# Side chains at an antibody interface with ribosome-binding factor A

The starting design is an antibody Fv that sits on a mostly helical face of ribosome-binding factor A from Bacteroidota. All structures and binding outcomes here are computed predictions, with no laboratory measurement behind them.

Target: MESQRQQKISRLLQRDLGDILQKDKNNLGLGAMLTVTKVTVTSDLSLAKVYVSLLAAKDNAAVITNLNKHTKEVRYILGQRVRNQLRVIPSLQFFEDDSLDYLENIERILKEN

Starting design: VH: QVQLQESGPGLVKPSETLSLTCTVSGFLDDEAGYHWVRQAPGKGLEWLGVIFVSGYTNYNTPFTSRLTISVDTSKNQFSLKLSSVTAADTAVYYCARISYDMNQHWGQGTLVTVSS VL: EIVLTQSPDFQSVTPKEKVTITCRASQSVSIALHWYQQKPDQSPKLLIKHANQLVSGIPSRFSGSGSGTDFTLTINSLEAEDAATYYCQQTYVFPVTFGQGTKLEIK

Here is the predicted structure of the unmutated complex.
């Protein structure tokens, strides 16, 4: 369970990372639509785990691999936005959030009945 | 202390390619972006683009079809090529290393004149 | 792209007076706005980063304020060596953009 400070940082990072990925013009998503659904930070605030939902991806794993190749560039942009709120900008690691696919699958099953 | 030095021809003919190299003392690291900025005589600063040691680039919109920025980590250099130049490309060209916390090192700038 | 508009374009100021330069962004840049000083035949020099953080080695008479779209550089008690052109820059989103510049003269 995250502390109140960790929760505040997580919400800040989710907002700013969501905007960064939405405005990306270097095709970090490999054609997929990216949504940052959750961010968690470690207790020492050194690492942010960034969960991303993918829509219309041809290869979900390839998108996540590509995002993780560019964590330093994304962190560079993030640092410009949050520097006055965070003295040390956490390192980033991206993970797939497949919970949206799970919900769509459940909805499909319910409609079949 | 990190030092940057621009080098390349000071005179380029119209329609040809402007080519500049920035040499960085020490090594190119992954904590910074390596930028090109230019300034036409009597005018303001214009950001051209950035490269990271990973090869990731971002170019200013008017230059996306003409500009290539590249990096050579073995030579501690990053370079600019601007194709199809005109007199409007006459400017002082600066290279800069800028970290994510805005620690900065700039070259002294080099004037490139585009003239017949 | 985000357009930065500085005001004024030019200002002539008596030493020891307070100088205010503004920068307005066409859309929010949060705190990702920086101020540079450039003297003739020199590369730009960073004064203020992230809206209001004074860069090490820059005199305390320089300060910055603002967030979002409206930002201000203040020189409190102008000195002769402050005659220069001043630029704001945003790094919120690529492409990085600069304001058009404010030329500051002494007199």

Residues are numbered sequentially along each chain, not by an antibody scheme. The heavy chain covers target Lys72, Glu73 and Tyr76, while the light chain meets Gln80, Arg81 and Asn84. Each mutant is made from and compared with the parent sequence, the best design so far.

## The two ends of the interface

Changing heavy Glu31 to Asp, Asn58 to Arg and Met102 to Gly leaves predicted binding about the same. Arg58 forms a salt bridge with target Asp24, but Gly102 gives up the packing against target Gln80, and heavy Tyr56 loses target Asn26. The gain and losses may cancel, and the parent sequence stays.

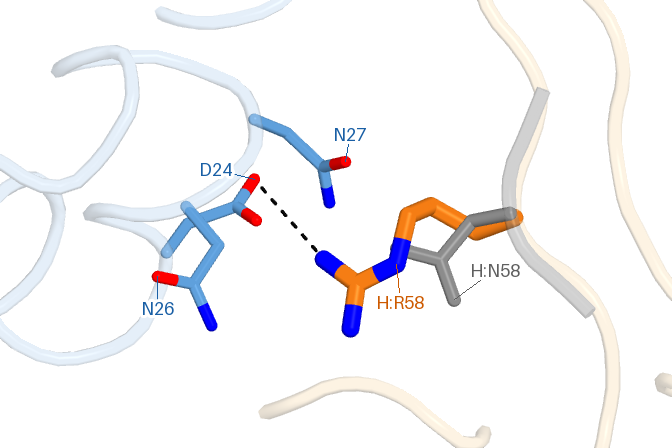
Heavy Asn58 to Arg near target Asp24 and Asn26, with the old side chain gray, the new one orange and target residues blue. In every panel, a dashed line is a polar contact in that particular model; a bond that most other predictions lack is treated as absent in the text.

Light Ile31 to Ser is predicted to strengthen binding and is carried forward. Isoleucine lies against target Arg81 and Asn84, whereas serine hydrogen-bonds to Asn84, as light His50 and Gln53 now do too. A polar side chain probably suits this amide better than a hydrocarbon does.

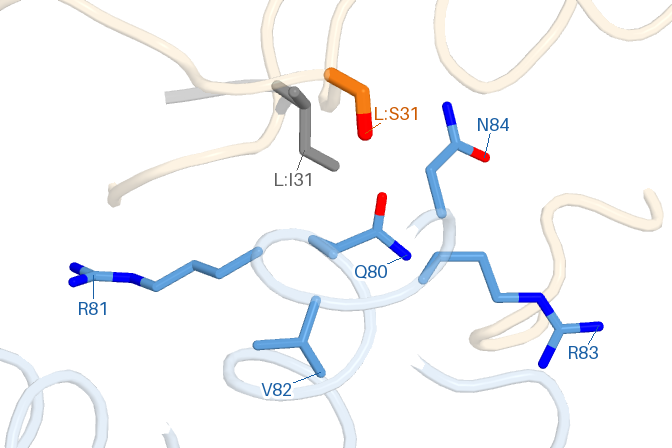
Light Ile31 to Ser beside target Arg81 and Asn84.

With light Ser30 to Trp and Tyr92 to Trp, the modelled interaction gets weaker. Trp30 finds no lasting partner, and Trp92 still touches target Arg81 but lacks the backbone hydrogen bond to it. Either large ring could be responsible.

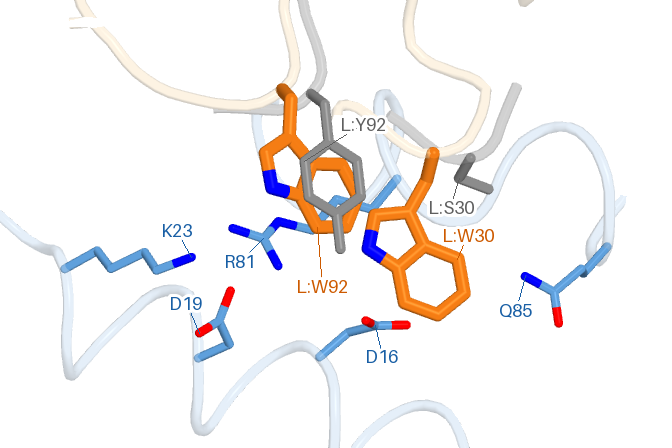
Light Ser30 to Trp and Tyr92 to Trp near target Asp19, Arg81 and Gln85.

## The center, around target Tyr76 and Gln80

The mutant with heavy Met102 to Ser and light Thr91 to Gln outperforms in silico and becomes the parent sequence. Ser102 hydrogen-bonds to target Gln80, which methionine only grazes at this stage. Gln91 stays against Gln80 but bonds to target Tyr76 instead. Satisfying both polar groups may explain the pair's benefit.

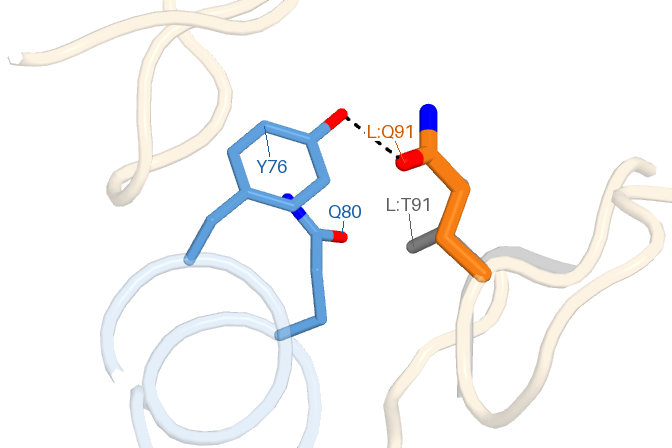
Light Thr91 to Gln with target Tyr76 and Gln80.

Heavy Phe52 to Tyr with Ile98 to Leu gives a far poorer predicted binder. Both positions lose their close fit against target Tyr76, and heavy His35 loses its hydrogen bond to that residue. The space around this ring seems sensitive to an added hydroxyl, altered branching or both.

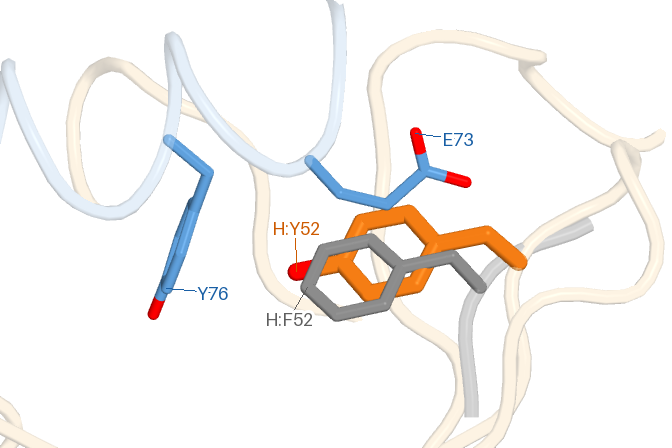
Heavy Phe52 to Tyr beside target Glu73 and Tyr76.

## The first and second binding loops

Light Ser31 to Glu makes no clear difference in silico, so serine stays. Glutamate keeps both the packing and the hydrogen bond with target Asn84, suggesting that small size is not essential here.

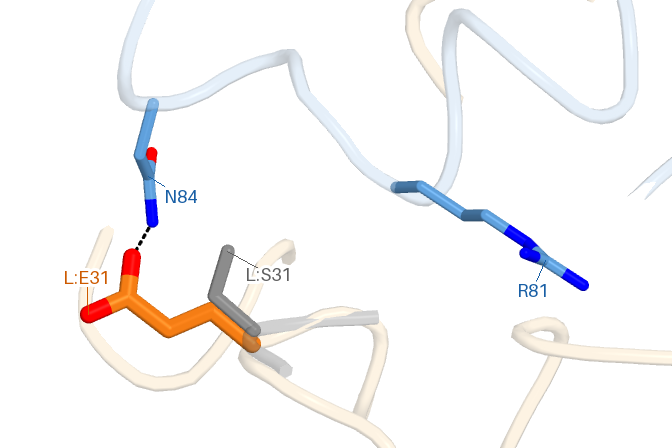
Light Ser31 to Glu beside target Arg81 and Asn84.

Together, heavy Asp30 to Tyr, heavy Tyr56 to Thr and light Ser31 to His are predicted to weaken binding. Tyr30 cannot keep the salt bridge to target Lys72, and His31 drops the hydrogen bond to target Asn84. The shorter Thr56 bonds to target His70 and Glu73 but no longer reaches Asp24 or Leu28. Any of these losses could matter.

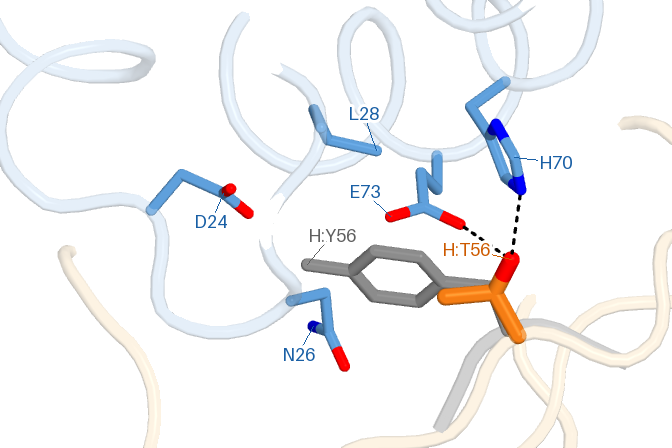
Heavy Tyr56 to Thr among target Asp24, Leu28, His70 and Glu73.

The modelled interaction gets much weaker with heavy Phe52 to Tyr, Ser54 to Arg and Ser102 to Phe. The serines' respective hydrogen bonds to target Glu73 and Gln80 disappear, and Arg54 forms no salt bridge in return. Heavy His35 and light His34 also lose their bonds to target Tyr76 and Gln80, perhaps because the larger side chains crowd the center.

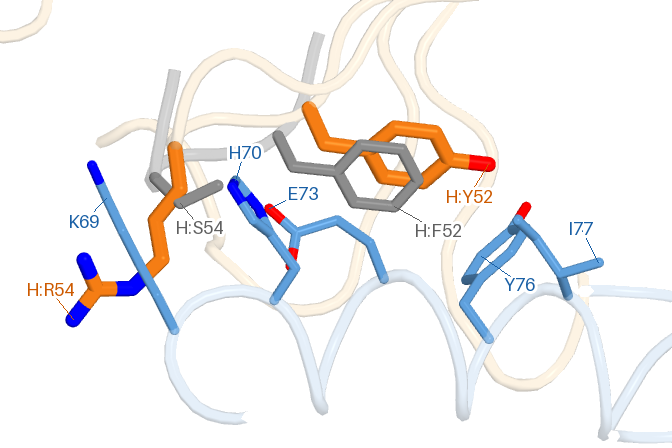
Heavy Phe52 to Tyr and Ser54 to Arg near target His70, Glu73 and Tyr76.

A mutant carrying heavy Gly33 to Ala, Tyr56 to Trp and Ser99 to Ala roughly ties in silico and is not kept. Ala33 adds packing against target Tyr76, but heavy His35 loses its bond there. Trp56 gives up hydrogen bonds to target Asp24 and Asn26, while Ala99 stays peripheral. Added packing may offset the lost polar contacts.

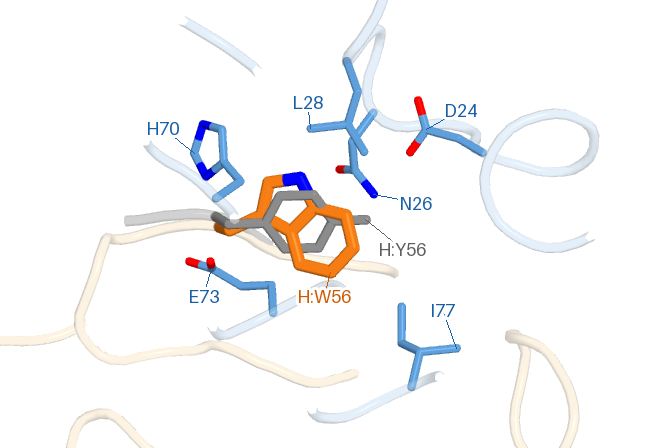
Heavy Tyr56 to Trp among target Asp24, Asn26, His70 and Glu73.

## The third binding loops and their neighbors

Heavy Ser99 to Asp leaves the modelled interaction essentially unchanged and is set aside. Both side chains merely brush target Tyr76 and Gln80, so the new charge has little to engage.

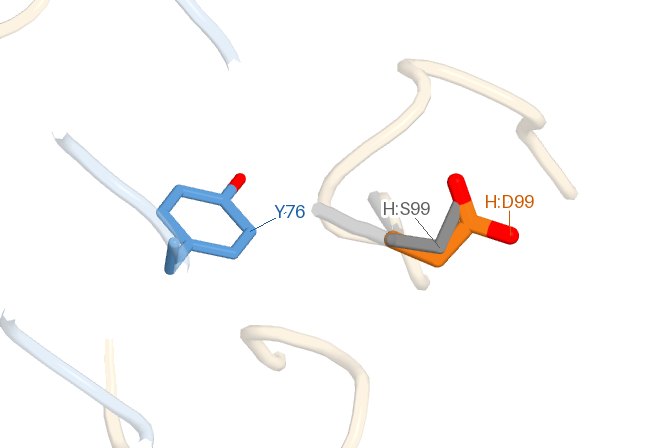
Heavy Ser99 to Asp near target Tyr76.

Combining heavy Tyr100 to Leu, heavy Ser102 to Met and light Val93 to Glu yields a better predicted binder, which becomes the parent sequence. Glu93 forms salt bridges with target Lys23 and Arg81, despite the like charge of target Asp19 nearby. Leu100 stays against target Arg75 and Tyr76, trades Ile89 for Gly79 and adds a backbone hydrogen bond to Gln80. Met102 loses serine's bond to that glutamine. The salt bridges are a plausible source of the gain, but no mutation is isolated.

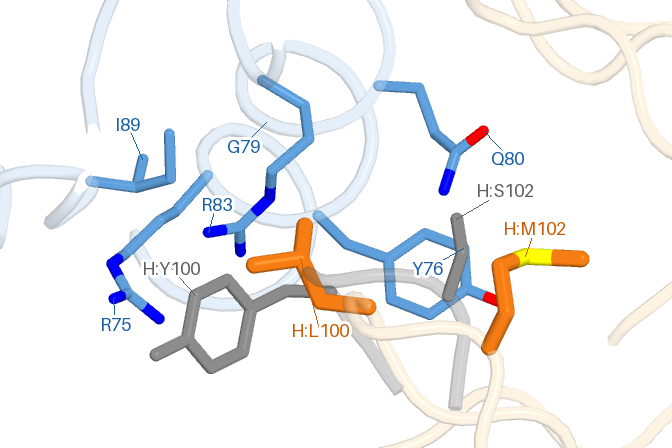
Heavy Tyr100 to Leu and Ser102 to Met near target Arg75, Tyr76, Gly79 and Gln80.

Heavy Leu100 to Met with light Tyr92 to Leu underperforms in silico. Met100 keeps leucine's contacts and also reaches target Ile89. Leu92, however, loses the backbone hydrogen bond to target Arg81, and the salt bridge from heavy Glu31 to target Lys72 goes too.

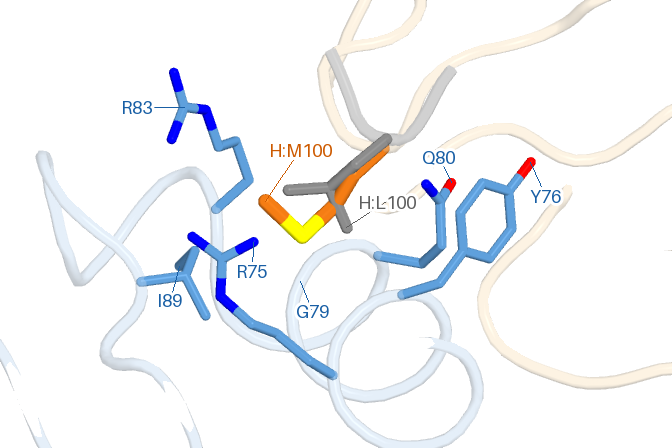
Heavy Leu100 to Met among target Arg75, Tyr76, Gly79 and Ile89.

Heavy Glu31 to Asp, heavy Tyr56 to Val and light Tyr92 to Asp are predicted to weaken binding greatly. Asp31 still pairs with target Lys72, but Val56 loses the target loop residues Asp24, Asn26 and Leu28. Asp92 gains a salt bridge to target Arg81 as light Glu93 loses its own, so the adjacent acids may compete for one partner.

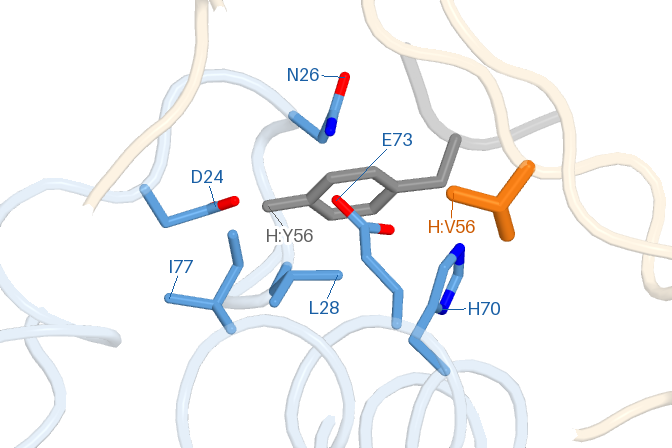
Heavy Tyr56 to Val near target Asp24, Asn26, Leu28 and Glu73.

On its own, light Tyr92 to Leu makes a poorer predicted binder. Leucine still touches target Arg81, but neither it nor light Ser30 hydrogen-bonds to that residue, and light Phe94 comes away from target Tyr76. Tyrosine probably helps position its neighbors. This mutation could also account for the earlier result with heavy Met100.

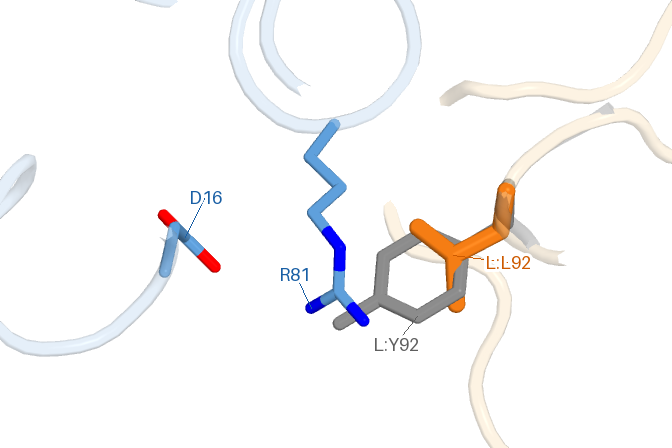
Light Tyr92 to Leu with target Asp16 and Arg81.

Reverting light Gln91 to Thr has little effect on predicted binding, and glutamine stays. The hydrogen bond moves from target Tyr76 back to Gln80, and either arrangement appears adequate in this parent sequence.

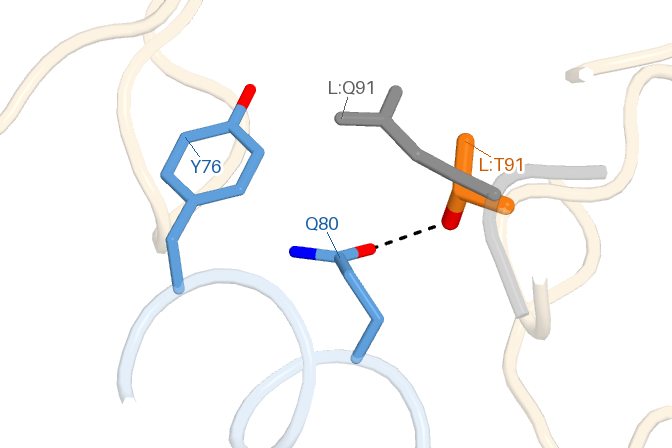
Light Gln91 to Thr with target Tyr76 and Gln80.

With heavy Ser99 to Thr and light Glu93 to Tyr, the modelled interaction gets weaker. Thr99 hardly meets the target, while Tyr93 rests against target Arg81 without the salt bridges to it and Lys23. The lost charge is the likelier cause.

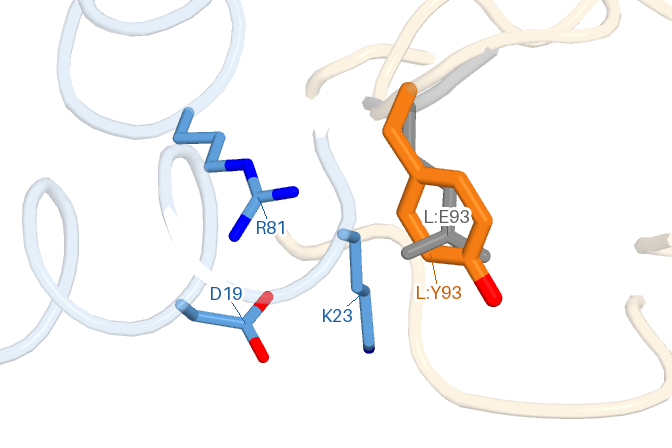
Light Glu93 to Tyr among target Asp19, Lys23 and Arg81.

The pairing of heavy Ser99 to Arg and light Tyr92 to Asn underperforms in silico. Arg99 stays marginal and Asn92 keeps tyrosine's contacts with target Arg81, so the direct contacts do not explain the result. Indirect effects are possible, since heavy Glu31 and light Glu93 lose their salt bridges to target Lys72 and Arg81, respectively.

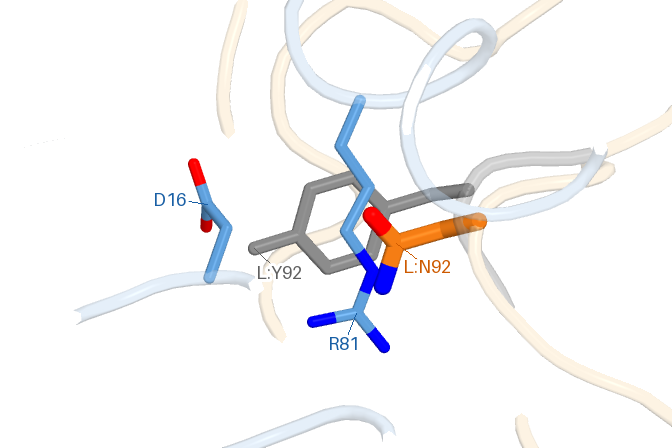
Light Tyr92 to Asn with target Asp16 and Arg81.

Mutating heavy Leu100 to Trp, light Ser31 to Thr and light Gln91 to Tyr is predicted to weaken binding. Thr31 preserves the bond to target Asn84, but Trp100 loses target Arg75 and Gly79. Target Tyr76 also loses its hydrogen bonds with light residue 91 and heavy His35. The two bulky rings may distort the central fit.

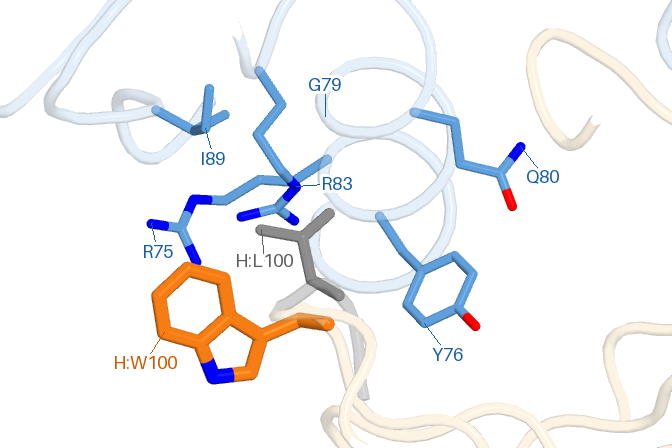
Heavy Leu100 to Trp near target Arg75, Tyr76, Gly79 and Arg83.

## The whole interface

The best design carries heavy Tyr100 to Leu together with light Ile31 to Ser, Thr91 to Gln and Val93 to Glu. Heavy residue 102 is back to its original methionine. This design is a far better predicted binder than the start, and its interface is modelled with confidence.

Final design: VH: QVQLQESGPGLVKPSETLSLTCTVSGFLDDEAGYHWVRQAPGKGLEWLGVIFVSGYTNYNTPFTSRLTISVDTSKNQFSLKLSSVTAADTAVYYCARISLDMNQHWGQGTLVTVSS VL: EIVLTQSPDFQSVTPKEKVTITCRASQSVSSALHWYQQKPDQSPKLLIKHANQLVSGIPSRFSGSGSGTDFTLTINSLEAEDAATYYCQQQYEFPVTFGQGTKLEIK

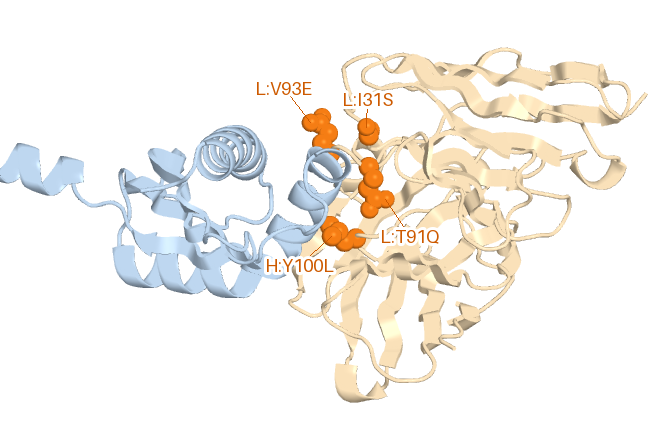
The final complex, with the target pale blue, the binder pale orange and side chains that differ from the start as orange spheres.

The predictions favor a close, uncrowded fit around target Tyr76 and Gln80. Heavy Phe52 and Leu100 and light Phe94 supply nonpolar packing, while heavy His35, light His34 and glutamine or threonine at light 91 supply hydrogen bonds.

Around this center, they favor acids facing the target's positive charges: heavy Asp30 and Glu31 at Lys72, heavy Asp101 at Arg83, and light Glu93 at Lys23 and Arg81. Light 31 suits a hydrogen-bonding partner for target Asn84, such as serine or glutamate, and heavy Ser54 fills that role for target Glu73. Light 92 does best as tyrosine, and heavy 56 appears to prefer a large aromatic ring.

The predictions argue against replacing light Tyr92. From combined mutations, and so less certainly, they also discourage tyrosine at heavy 52, short side chains at heavy 56, removing the charge at light 93, and bulky substitutions that cost the central histidines their hydrogen bonds.